How does a binder grip a surface where greasy side chains lie among charged and polar ones? This largely helical site on a DUF4258 domain-containing protein from Planctomycetota poses that problem: a nanobody must cover aromatic and aliphatic groups while satisfying the glutamates, lysine and amides around them. All structures and binding changes here are computed, not measured.

Target sequence: MQLFQKLKTLVFEERYVIGQHASERLEERGMMEWQAVVGLANGVLLKERLDAQPNPIIEVSQILEDGTRVKAVWSYLGNSGFAKLVTVHYFDEE

Starting nanobody: QVQLVESGGGLVQAGGSLRLSCAASGSISSINIMGWYRQAPGKQRELVAAIATSGDTLYADSVKGRFTLSRDNAKNTVYLQMNSLKPEDTAVYYCNVRSRGRYWGQGTQVTVSS

Structure prediction before any mutation:
């Protein structure tokens, strides 16, 4: 999975941003951004959407520090070359 | 607080091998990332290899097939086996742990002579 590996590389290189919506979703459960960052490296790819607009995305199953499972949406920002955490969805609710 | 103890650097002839070790102690999350970065004079620090708690690994293209990163989760220790070393691998190698924070070792010099 080339996009997944690219995004992991960018995150390891600290070339990422946390979107405001993702930050708000994390704060709702008292979760911190570092957990999402570490979780990407330990995550399982669910889907690549190379044709997503405005930027290609991946969906990754990640586990937070307290064992909570999330689906994280990360995008590749073609203009800057940075990864972006777009949002997280909690599997235990809708 | 996290402390990192690095070892294994030195001088080696091109084509030779070195093994770097980094032991982490302190308050480290059970799910983390450990790895190695390097910085040559006049260049930016670059990722060499990283390994997740799961064992999933990532290598820079310039070292794939020559370097192997492994970890011992019980000891919070990572090992970088560097084979087929080239003069271009000459740099200060820094151990890194990404947990709640981002922690760095003091660096160990690797010098590869032609």
């Amino acid at each position: 999975m080339q996009l997944f590996q690219k995004l992991k590389t960018l995150v390891f290189e600290e070339r990422y941003v946390i979107g405001q919506h993702a930050s708000e979703r994390l704060e709702e459960r008292g979760m911190m951004e570092w957990q999402a960052v570490v979780g990407l490296a330990n995550g399982v790819l669910l889907k690549e959407r190379l044709d997503a607009q405005p930027n290609p995305i991946i969906e990754v199953s990640q586990i937070l520090e307290d064992g909570t499972r999330v689906k994280a949406v990360w995008s590749y920002l073609g203009n800057s070359g940075f990864a972006k955490l777009v949002t997280v969805h909690y599997f235990d609710e809708e | 607080q996290v402390q990192l103890v690095e070892s294994g650097g030195g001088l080696v002839q091109a084509g030779g091998s070195l093994r770097l070790s980094c032991a982490a102690s302190g308050s480290i999350s059970s799910i983390n990332i450990m790895g190695w970065y390097r910085q040559a004079p006049g260049k930016q620090r670059e990722l060499v290899a990283a390994i997740a708690t799961s064992g999933d690994t990532l290598y820079a293209d310039s070292v794939k097939g020559r370097f192997t990163l492994s970890r011992d989760n019980a000891k919070n220790t990572v090992y970088l086996q560097m084979n087929s070393l080239k003069p271009e691998d000459t740099a200060v190698y820094y151990c890194n742990v990404r947990s709640r924070g981002r922690y760095w070792g003091q660096g160990t010099q690797v010098t590869v002579s032609s």

Numbering runs sequentially along each chain, without an antibody scheme. Each candidate edits the incumbent, the best nanobody so far.

Does binding go down after S54D, in CDR2?

Result: Yes, predicted binding drops sharply. The binder's S54 hydrogen-bonds through its backbone to target N42, whereas the aspartate version finds no reliable placement. A negative charge may be hard to accommodate so close to the target's helix.

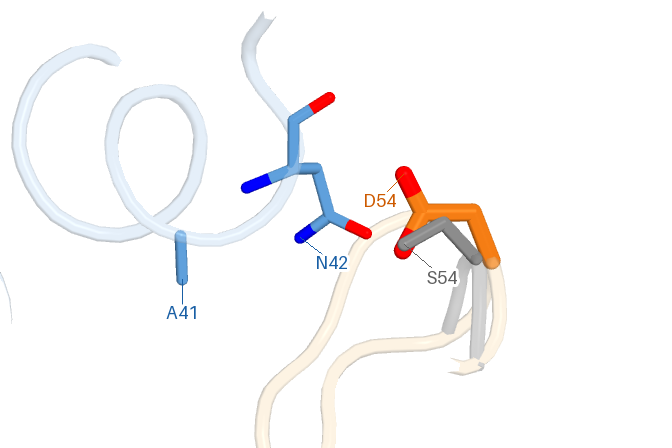
S54D laid onto the incumbent's pose, with the old side chain gray, the new one orange and target A41 and N42 blue. Here and below, any dashes link polar atoms that lie close in one sampled model; some don't hold up in repeat predictions, and the text doesn't count them.

A quick check on R98G, in CDR3: gain, loss or wash?

Result: A large predicted loss. The arginine forms a salt bridge with target E14 and a hydrogen bond to target Y16. Glycine offers neither and may also loosen the loop, which could explain why no convincing complex emerges.

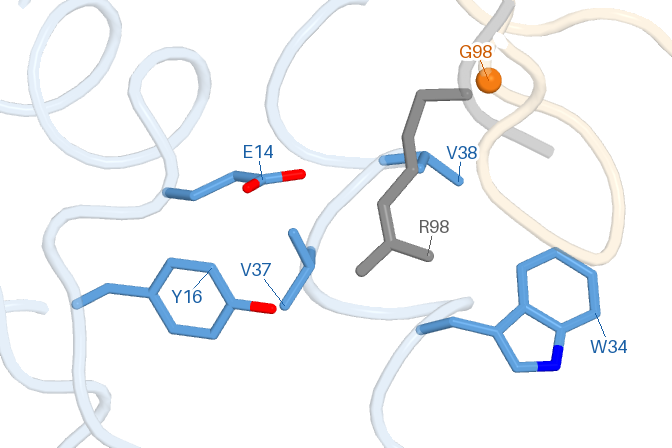
R98G beside target E14, Y16, W34, V37 and V38.

Does L58R, in CDR2, cost any binding?

Result: No cost; predicted binding holds. Leucine rests against target T9 and F12. Arginine keeps the F12 contact, hydrogen-bonds to target Q5 and lies along target K8, whose like charge may cancel the benefit. Leucine stays.

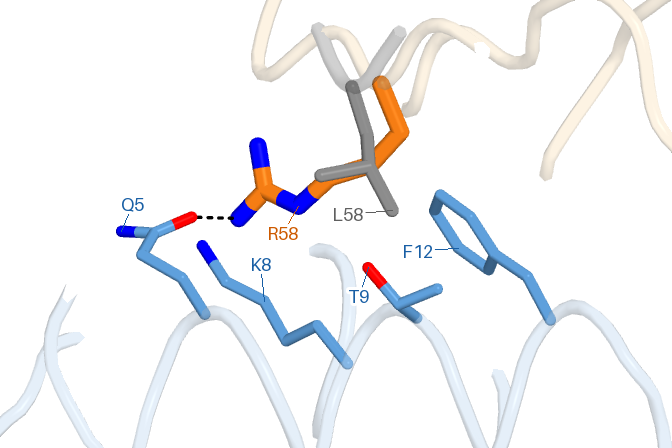
L58R with target Q5, K8, T9 and F12.

Is D56Y, in CDR2, an affinity-raising edit?

Result: No, predicted affinity is about unchanged. A salt bridge to target K8 gives way to a hydrogen bond and packing against the same lysine. The trade looks even, suggesting that this position can do without a charge. The incumbent stands.

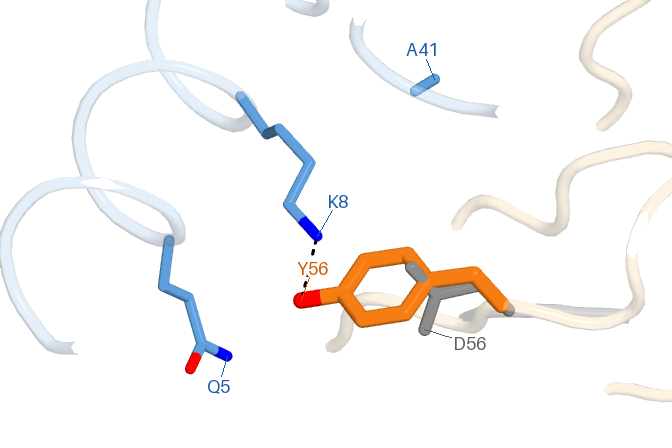
D56Y with target Q5, K8 and A41.

I need a binder at least as good as the incumbent. Does I33V, in CDR1, clear that bar?

Result: No, it is predicted to fall far short. Isoleucine nestles against target F12, V38 and A41, while the valine candidate cannot be placed with confidence. Valine is only one carbon smaller, so this hydrophobic patch seems to need the extra reach.

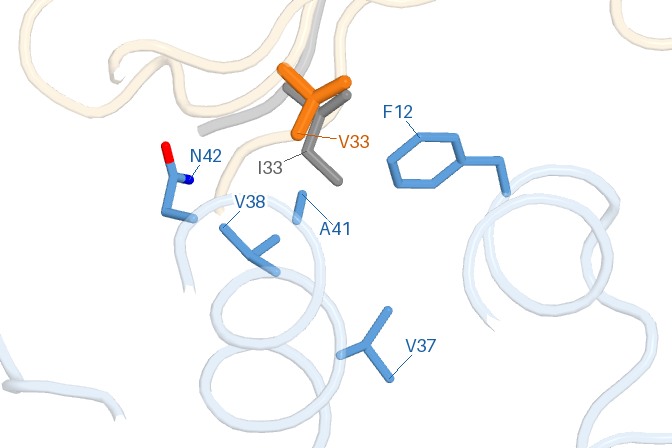
I33V among target F12, V37, V38, A41 and N42.

Does binding fall with S99D, in CDR3?

Result: No, computed binding stays level. Serine and aspartate both only graze target W34 and V38, so little seems to depend on this side chain. A hydrogen bond appears between binder S29 and target E65, but the edit is not kept.

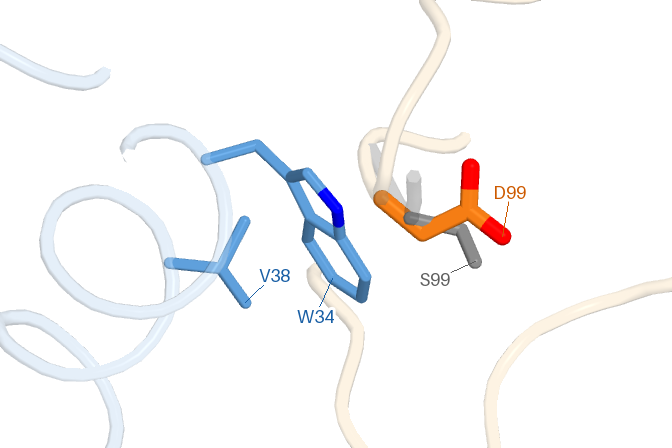
S99D near target W34 and V38.

What about R100M, in CDR3: gain, loss or wash?

Result: A predicted gain, and the edit is carried forward. Both side chains lean on target W34, but flexible, uncharged methionine may suit that ring better here. Elsewhere, binder Y37 gains packing with target F12 and binder R98 with target V37, while binder L58 loses contact with target T9 and F12, so the benefit may partly reflect a wider resettling.

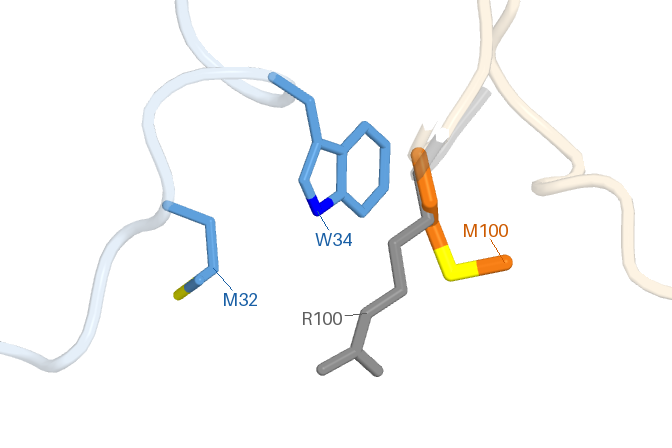
R100M beside target M32 and W34.

Is there a binding cost to D56W, in CDR2?

Result: No, predicted binding rises greatly, making this the incumbent. In place of the salt bridge to target K8, tryptophan spreads across target K8, T9, F12 and A41 and hydrogen-bonds to target Q5. Its broad ring probably fills space that aspartate and tyrosine leave open. Nearby, binder S54 gains a hydrogen bond to the backbone of target A41, although binder R98 loses its bond to target Y16.

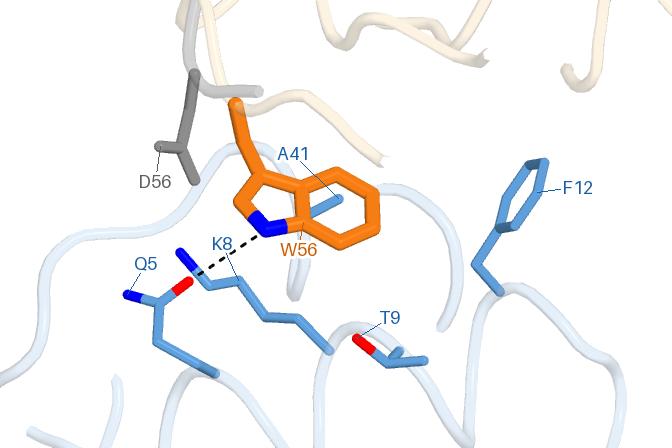
D56W with target Q5, K8, T9, F12 and A41.

Does W56T raise affinity?

Result: No, it greatly reduces predicted affinity, and no dependable bound arrangement is found. Threonine can hydrogen-bond, but is presumably too short to span the surface from target Q5 to A41 as tryptophan does.

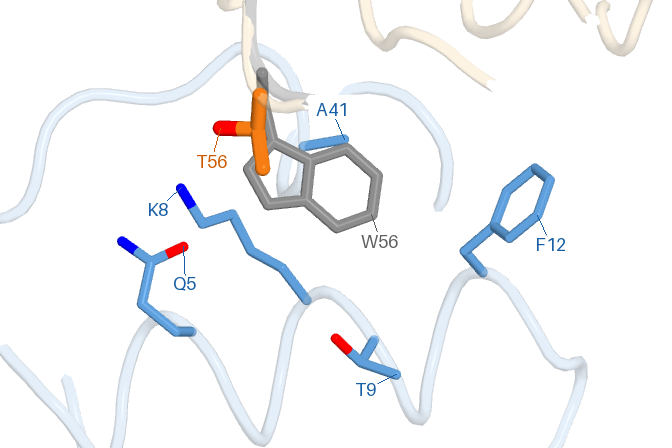
W56T laid onto the incumbent's pose, with target Q5, K8, T9, F12 and A41.

Does I31N, in CDR1, at least equal the incumbent?

Result: Yes, it matches it in predicted binding, without replacing it. Isoleucine touches target N42 and L64, while asparagine keeps only N42. Binder R98 also gains a hydrogen bond to the backbone of target F12. The hydrophobic contact with L64 appears dispensable.

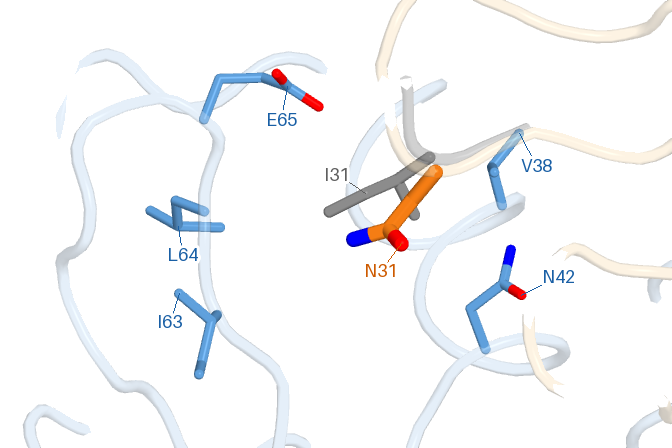
I31N near target V38, N42, I63, L64 and E65.

Does binding weaken after S30V, in CDR1?

Result: No, modelled binding stays level, and serine remains. In the incumbent, both its backbone and its hydroxyl hydrogen-bond to target E65. Valine preserves the backbone bond and substitutes packing for the hydroxyl's bond.

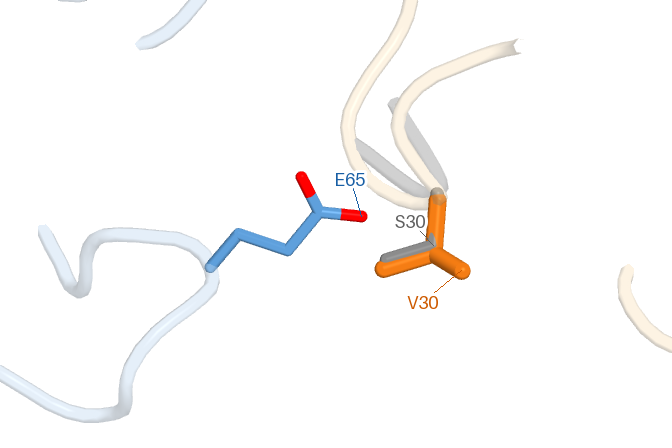
S30V beside target E65.

And S30N: gain, loss or wash?

Result: A predicted wash, so the incumbent stands. Asparagine gives up the hydrogen bonds to target E65 and makes no lasting contact in their place. Together with the valine candidate, this suggests that the position contributes little, however attractive its bonds look.

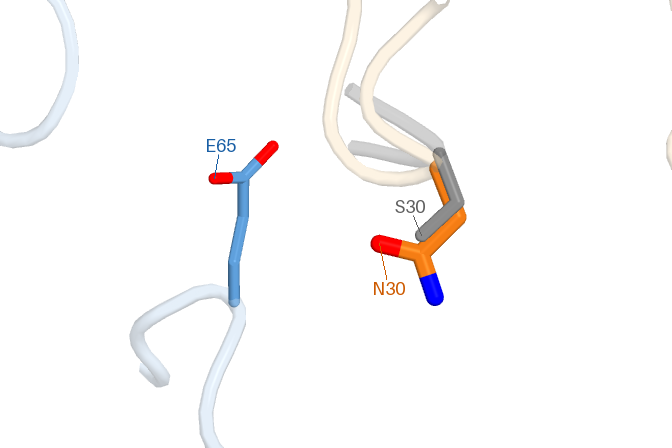
S30N beside target E65.

Does A50V, in CDR2, cost anything in binding?

Result: Yes, a great deal of predicted binding is lost. Alanine and valine both touch target F12, but the branched side chain may push the surfaces out of register. Consistent with that, binder N32 loses its backbone hydrogen bond to target N42, and binder A52 leaves target A41. New contacts from binder I31 and Y37 apparently do not compensate.

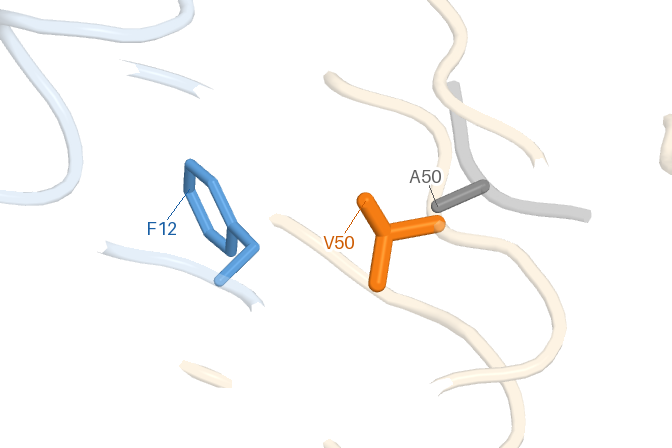
A50V beside target F12.

Is the CDR2 pair S54N/L58T a gain in affinity?

Result: Yes, predicted affinity improves, and both edits are kept. Binder N54 retains serine's backbone bond and packing with target N42, and trades a hydrogen bond to the backbone of target A41 for one to that of N42. Binder T58 hydrogen-bonds to target T9, replacing the packing against target T9 and F12 that leucine shows in this comparison. In the binder's framework, Y37 and L47 gain contact with target F12 and E13 respectively, while binder W56 slips off F12. Neutral polar groups may suit these spots, but neither edit can be credited alone.

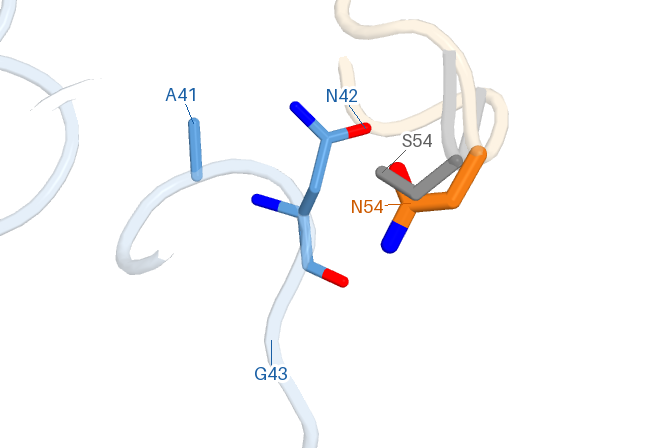
S54N with target A41, N42 and G43.

With the incumbent as the bar, does T58E clear it?

Result: No, its predicted binding falls far below. Glutamate still hydrogen-bonds to target T9, and packs against it, but brings a negative charge near target E13. Repulsion is a plausible cause, though arginine here tolerates a like charge near target K8. Binder I31 also loses its hold on target E65, and binder Y37 its packing with target F12.

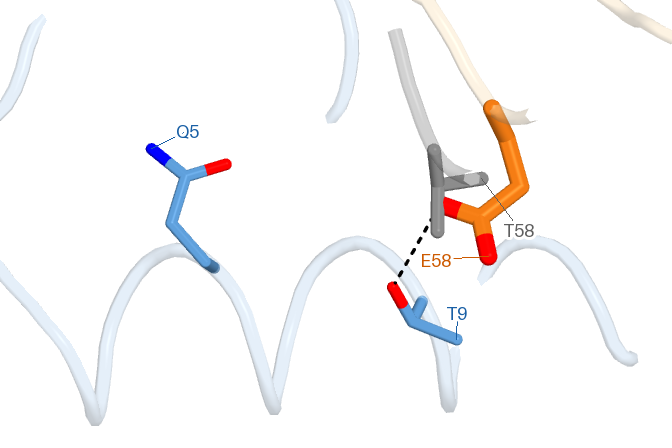
T58E with target Q5 and T9.

Does binding go down when R98G is made in the current incumbent?

Result: Yes, predicted binding falls steeply, with no trustworthy placement on the target. By now the arginine lies against target F12 and V37 instead of pairing with target E14, so its long side chain may matter as much as its charge.

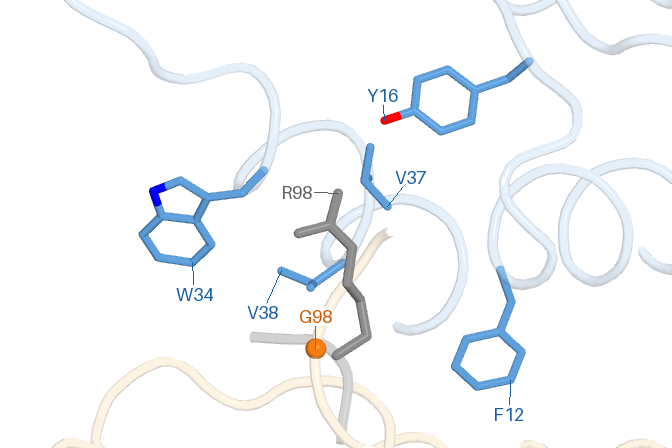
R98G laid onto the incumbent's pose, with target F12, Y16, W34, V37 and V38.

Which design comes out best overall?

It carries S54N/D56W/L58T/R100M, has a confidently modelled interface and is predicted to bind far better than the starting nanobody.

Final nanobody: QVQLVESGGGLVQAGGSLRLSCAASGSISSINIMGWYRQAPGKQRELVAAIATNGWTTYADSVKGRFTLSRDNAKNTVYLQMNSLKPEDTAVYYCNVRSMGRYWGQGTQVTVSS

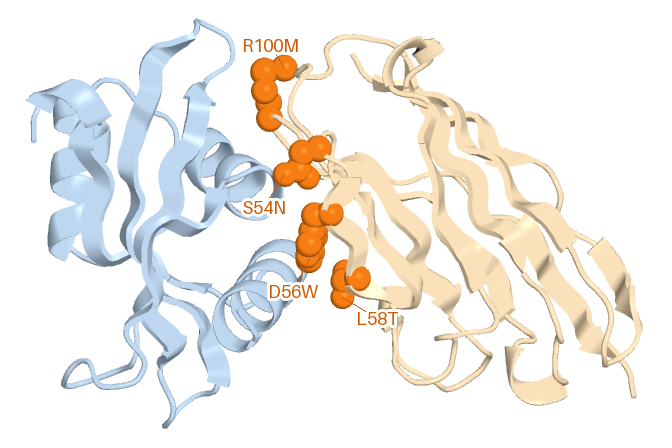
The whole final complex, with the target pale blue, the binder pale orange and side chains that differ from the start as orange spheres.

What does this target want from a binder?

The predictions favor a closely fitted hydrophobic cover over target F12 and A41: isoleucine at binder position 33 and a small alanine at 50, with framework Y37 and L47 alongside. They also favor a broad tryptophan at 56 across target Q5, K8 and T9, a long arginine at 98, and methionine at 100 against target W34.

Around that core, the binder's backbone at 32, 53 and 54 hydrogen-bonds to target N42, and binder R102 pairs with target E14. Neutral asparagine at 54 and threonine at 58 are favored as a pair, while binder positions 30, 31 and 99 tolerate the edits tried. The predictions argue against aspartate at 54, glutamate at 58, extra bulk at 50, and shrinking the side chains at 33, 56 or 98.